Our target was a minor tail protein, with this sequence: MTTVKQHKRSYANYLGSLGGTPEEPKNTVAPSITGTAQVGGTLTSNGGTWTGRPTPNLSRVWSAGGVVIVGATGLTYDPIVGDIGKTITVSVTGYSHEGRVTVTSIATTAVIGAE

We began from this 67-residue minibinder: QSLNFNSDMSELLKKENPELYNKIVKIFDEYEDPIIAEEKLEELLKEYGLYDKINPRGVFEYMAYYL

Backbone model:
């Protein structure tokens, strides 16, 4: 039942005492997508490379035709029939208590149907 | 080289080695003193042969700030 958060203040104070200049998240290599843009295929996100102090955490959302796909937040996305003719992007957010930055990948080719 | 530890790496660890993942979470649940908690984490990663692959400081930072 007990979670890490019951000690988080003590841990954060310790980490802060180690020094270093706080720095907002920054993307240094853009997120990208690999895999086949096809119904029945799987697209895989690469979150890119990020700097920041503390090290940013990453989250993401997939979009089809520039429209967010509600609930599609995983490392992979499997295109559906409704995506046919649309391109797919992934928007990756690097975040910490020092800030947040969102970067969108280059789009895939248009999704084709299963054959 | 040590990997950046984030939510994606945490989920990967949980999937690939749930026993280790659960032990890591338990360290941070059981030890209020951050010096002791980090020391126990180092010992655990050495036990699993992962000390050279997973940076204990990175895991500690992730657990402290994001989990």
């Amino acid at each position: 039942m007990t979670t890490v958060k019951q000690h988080k203040r003590s841990y954060a104070n310790y980490l802060g005492s180690l020094g270093g200049t706080p720095e907002e998240p920054k993307n240094t290599v853009a997120p990208s997508i690999t895999g086949t843009a096809q119904v029945g295929g799987t697209l895989t996100s690469n979150g890119g490379t990020w700097t920041g102090r503390p090290t940013p955490n990453l989250s993401r959302v997939w979009s089809a035709g520039g429209v967010v796909i509600v609930g599609a937040t995983g490392l992979t996305y499997d295109p559906i029939v409704g995506d046919i003719g649309k391109t797919i992007t992934v928007s990756v957010t690097g975040y910490s208590h020092e800030g947040r930055v969102t970067v969108t990948s280059i789009a895939t080719t248009a999704v084709i149907g299963a054959e | 080289q040590s990997l950046n530890f984030n939510s994606d790496m945490s989920e990967l660890l949980k999937k690939e080695n749930p026993e280790l993942y659960n032990k890591i979470v338990k360290i941070f649940d059981e030890y209020e003193d951050p010096i002791i908690a980090e020391e126990k984490l180092e010992e655990l990663l050495k036990e699993y042969g992962l000390y050279d692959k997973i940076n204990p400081r990175g895991v500690f930072e992730y657990m402290a700030y994001y989990l």

The site included a helical face of the target, carrying V4, H7, K8, Y11, Y14 and L15, and a neighbouring stretch of loop and strand from P54 to R60, with Y95 nearby. Every structure and effect we will discuss was computed, by predicting the complex and assessing its interface, and none was measured. Each variant was built on, and compared with, the best design so far, which I'll call the reference.

For our first variant, E32->Q, R57->W and F60->Y, the predicted change in binding was a large decrease. Binder F60 had rested against target Y11, Y14 and L15, where an added hydroxyl may have been hard to bury. With no reliable model of the new complex, that remained a guess.

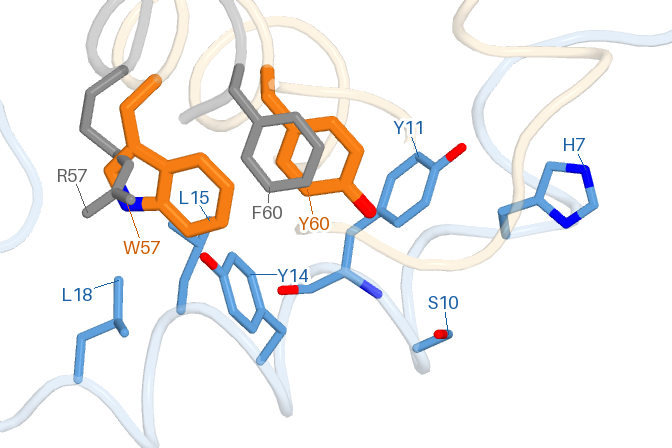
F60->Y and R57->W are overlaid on the reference pose near target Y11, Y14 and L15, with old side chains gray, new ones orange and target residues blue. In every panel, a dashed line is a polar contact in that particular model; the discussion ignores those that don't recur across predictions.

Bearing D29->E, I35->E and E61->R, the binder was predicted to bind far less strongly, and could not be placed with confidence. Binder I35 had touched target Y14, and binder E61 had hydrogen-bonded to target T55. Charging a hydrophobic contact or losing that acceptor could each have been costly.

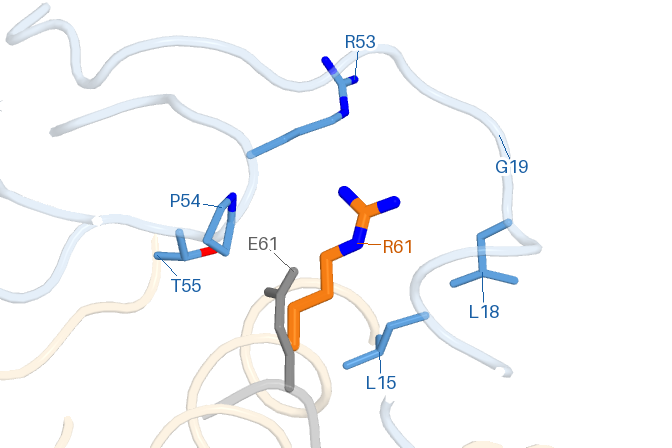
E61->R is shown beside target L15, R53, P54 and T55.

Together, I27->V, F28->Q, E61->L and Y65->M greatly weakened predicted binding. Binder F28 had packed against target V4 and Y11, and binder Y65 against target A12, L15, P54 and H97. Both broad rings gave way to flexible chains, which may explain why no convincing complex emerged.

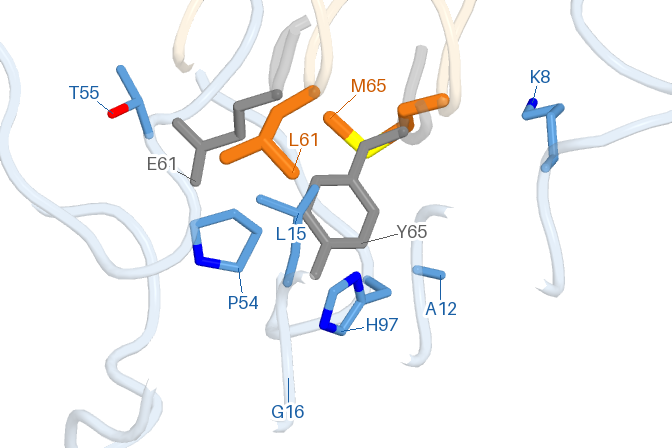
Y65->M and E61->L are overlaid on the reference pose near target A12, L15, P54 and T55.

For S7->Y, V25->A and Y65->A, the computed result was a steep drop in binding, with the binder's position uncertain. Alanine could hardly fill the space of binder Y65, and the small binder S7 had hydrogen-bonded to target N57, so either replacement could have hurt.

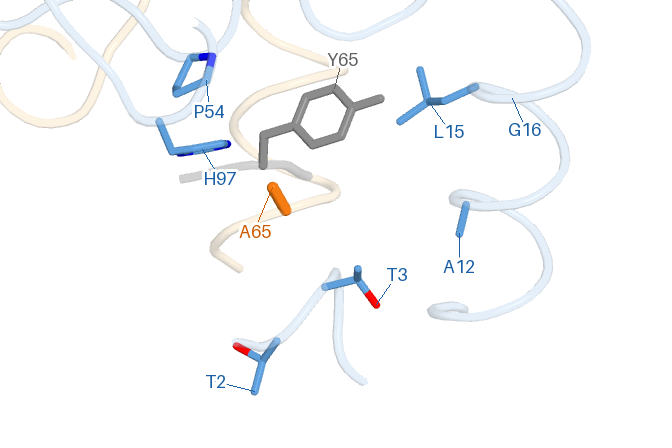
Y65->A is shown among target A12, L15, P54 and H97.

Carrying Y31->T, F60->M and L67->Q, the binder was predicted to bind more strongly. Binder T31 kept the backbone hydrogen bond to target Y11, and the flexible, nonpolar M60 still met target Y11, Y14 and L15. Where binder L67 had only grazed the surface, Q67 touched target M1 and made a backbone hydrogen bond to target K8. No replacement could be credited alone, and all three entered the reference.

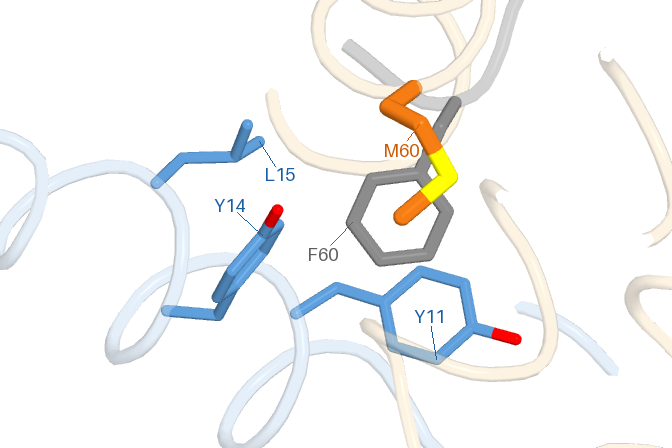
F60->M is shown against target Y11, Y14 and L15.

D8->I, E32->S, E38->Y and Y66->H sharply weakened modelled binding and left no trustworthy pose. Isoleucine could not keep the salt bridge from binder D8 to target R60. Binder Y66 had hydrogen-bonded to the backbone of target T55 and Y95, a reach that the shorter histidine probably lacked.

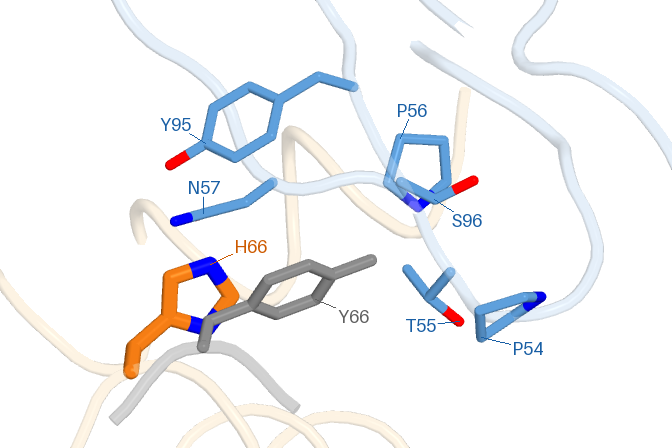
Y66->H is overlaid on the reference pose near target T55, P56, N57 and Y95.

With S7->H, T31->Y, E32->T and A37->I, the predicted change was a large loss of binding, and the new contacts were unresolved. Tyrosine at binder position 31 had been accommodated at the start, making it a less likely cause. Binder A37 had sat against target Y11, where branched isoleucine may have been too bulky.

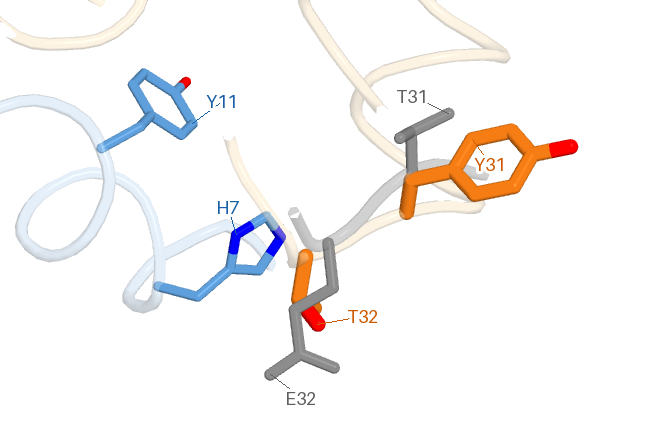
E32->T and T31->Y are shown beside target H7 and Y11.

Bearing N6->D, E38->R, A64->M and Y65->H, the binder was expected to bind much more weakly. Binder A64 had been another small neighbour of target Y11, and binder E38 had hydrogen-bonded to target Y14. Crowding, charge reversal and a smaller ring at binder position 65 were all suspects, but the model was too uncertain to separate them.

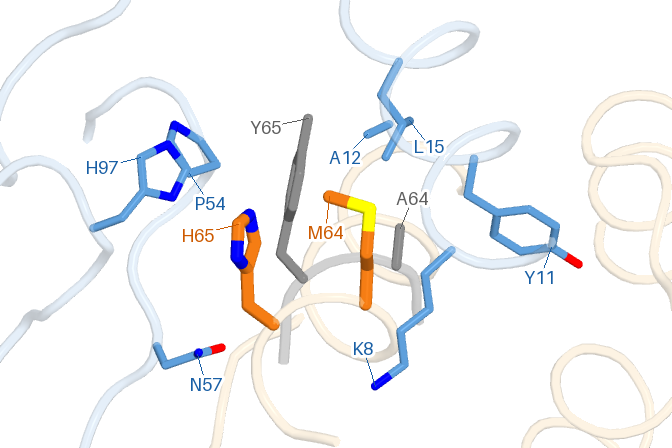
A64->M and Y65->H are shown near target Y11, A12, L15 and P54.

E61->Y, Y62->R and Y66->H greatly reduced predicted binding, with no dependable placement. Binder E61 and Y66 had both hydrogen-bonded to target T55, so this variant probably disturbed the hold on that loop from two sides.

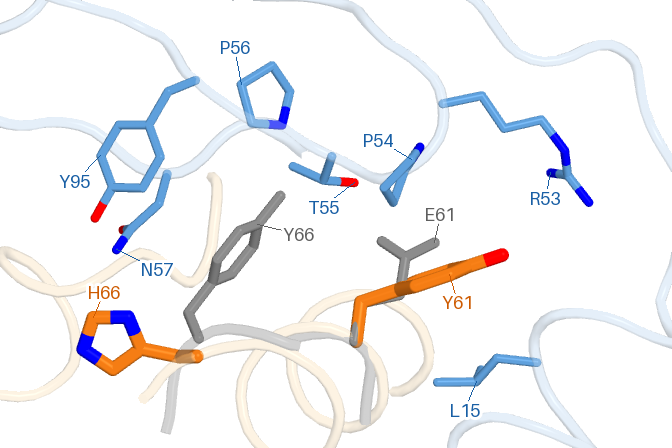
Y66->H and E61->Y are overlaid on the reference pose around target P54, T55 and Y95.

For N6->Q, A37->I and M60->W, the computed change in binding was a large decrease. Binder positions 37 and 60 had both touched target Y11, and enlarging them may have overfilled that space, though no credible structure was available to confirm it.

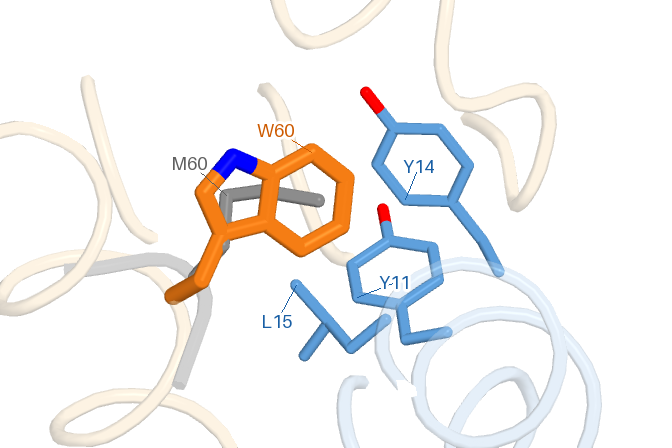
M60->W is overlaid on the reference pose against target Y11, Y14 and L15.

With K15->T, D29->H and Y62->W, the binder was predicted to bind more tightly, and became the reference. Binder H29 kept a backbone hydrogen bond to target H7 but lost the aspartate's contacts with target T3, while binder T15 and W62 made no lasting contact. Those changes did not explain the gain. It may have been indirect, since binder E32, M63 and A64 added contacts with target S10, Y11 and A12, respectively.

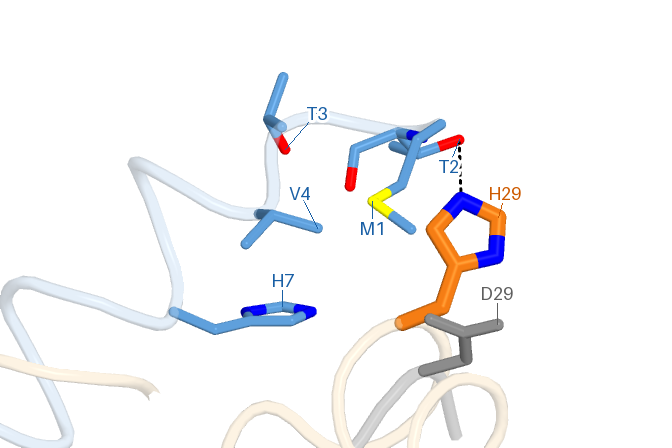
D29->H is shown beside target T3, V4 and H7.

S7->Q, R57->W and E61->T weakened predicted binding by a wide margin. Binder Q7 kept only the backbone hydrogen bond to target N57, and the shorter T61 lost the glutamate's bond to target T55. Binder W57 reached target L15 as well as L18, but binder Y65 lost its contact with that same L15. The added packing apparently could not offset the losses.

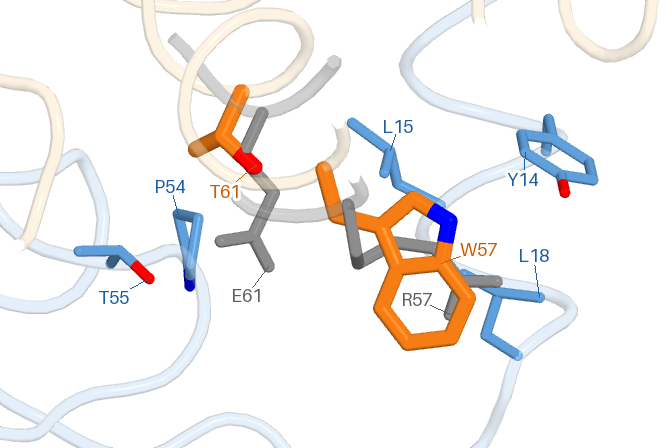
R57->W and E61->T are shown near target L15, L18, P54 and T55.

For H29->L, R57->V and Y65->T, the modelled effect was a large fall in binding, without a well-defined complex. Binder R57 had lain against target L18, and binder Y65 had bridged target A12, L15 and P54. Short, beta-branched residues probably reached neither patch, and they also tend to suit helices poorly.

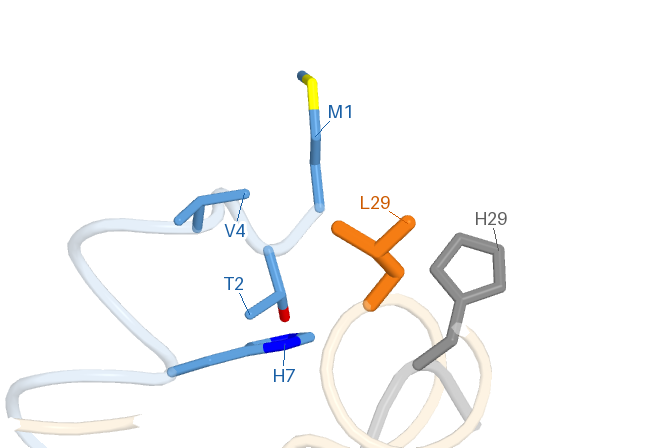
H29->L is shown beside target V4 and H7.

Bearing L3->S, E38->M and E43->K, the binder had about the same predicted affinity, so the reference stayed. Binder positions 3 and 43 had no stable contact before or after. Binder M38 gave up the hydrogen bond to target Y14 and only brushed that residue, suggesting that the bond was dispensable.

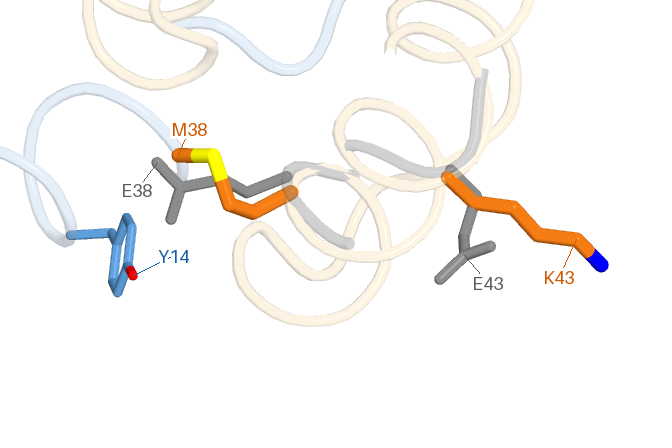
E38->M and E43->K are shown with target Y14.

L3->S, E38->M, P56->V and M63->F improved predicted binding, and all four were carried forward. The first two had just appeared in a neutral variant, and binder V56 made no persistent contact. Binder F63 kept the methionine's packing against target V4 and Y11 and added K8, making its ring a plausible contributor, although it was never tested alone. Elsewhere, binder F28 and T31 gained backbone hydrogen bonds to the target helix, while binder A64 lost its packing.

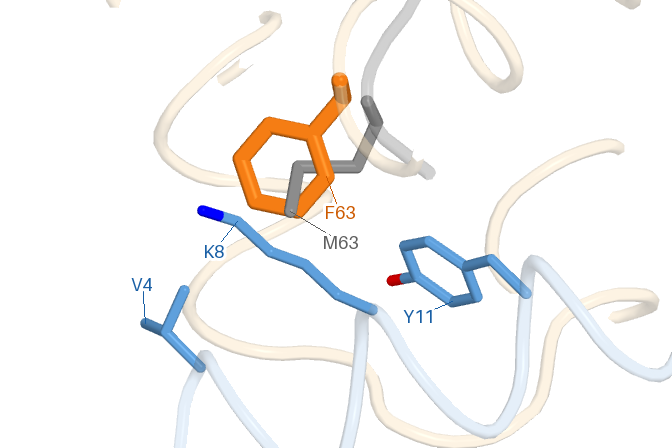
M63->F is shown among target V4, K8 and Y11.

For S7->E, F63->I and Y66->A, the predicted change was a severe loss of binding, and the docking was unreliable. Alanine removed both the hydroxyl of binder Y66 and the ring that had met target P56, N57, Y95 and S96. Losing the binder F63 ring may have compounded this.

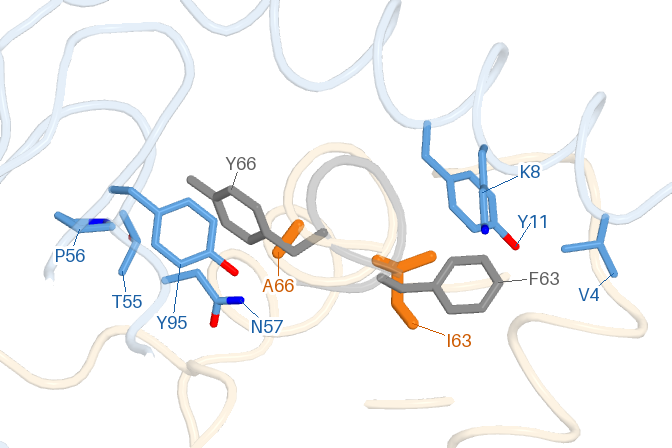
Y66->A and F63->I are overlaid on the reference pose near target V4, Y11, T55 and Y95.

Carrying E11->F, E32->H, P34->L and Y66->N, the binder was predicted to bind far more weakly, in no clear orientation. Binder E11 had formed a salt bridge with target R60, and binder P34 had nestled against target Y11 and Y14. Phenylalanine could not supply that charge, and asparagine probably lacked the reach of binder Y66.

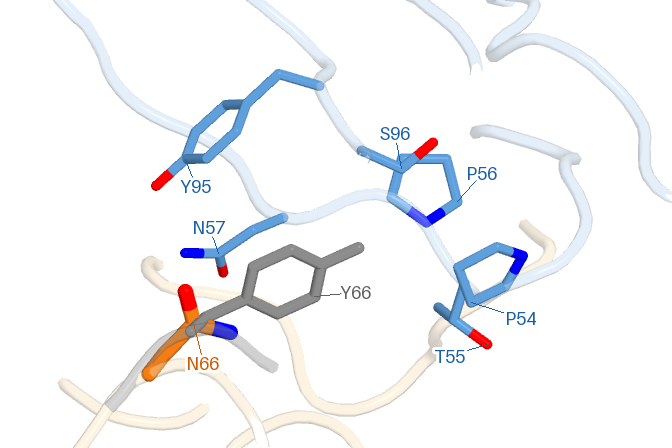
Y66->N is overlaid on the reference pose near target T55, N57 and Y95.

The best design therefore combined L3->S, K15->T, D29->H, Y31->T, E38->M, P56->V, F60->M, Y62->W, M63->F and L67->Q. Its interface was modelled with confidence, and it was predicted to bind far better than the start.

Here is its sequence: QSSNFNSDMSELLKTENPELYNKIVKIFHETEDPIIAMEKLEELLKEYGLYDKINVRGVMEWFAYYQ

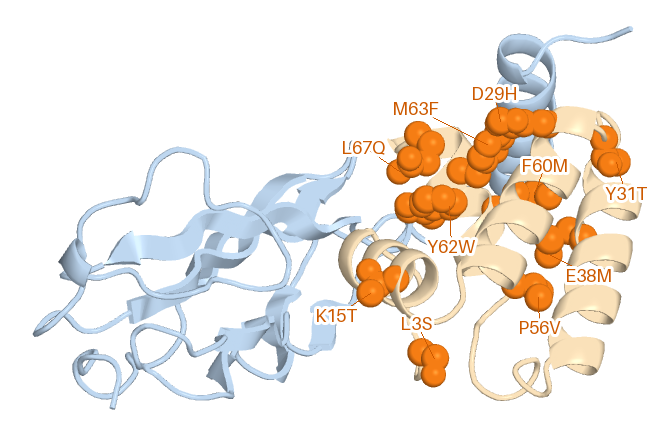
The final complex is shown with the target pale blue, the binder pale orange and side chains that differ from the start as orange spheres.

So what did this target want? Against its helix, the predictions favored close nonpolar packing from the binder: compact P34 and A37, flexible M60, and rings at F28, F63 and Y65, supported by backbone hydrogen bonds from positions 28, 29, 31 and 32. Along the target's loop and strand, they favored a small polar residue at binder position 7, binder E61 and Y66 hydrogen-bonding to target T55, and acidic binder D8 and E11 facing target R60.

The predictions disfavored every variant that replaced binder S7, E32, R57, E61, Y65 or Y66, put isoleucine at 37, or put tyrosine or tryptophan at 60. Those replacements always came with others, so their separate costs remained unknown, but they would be the first to avoid.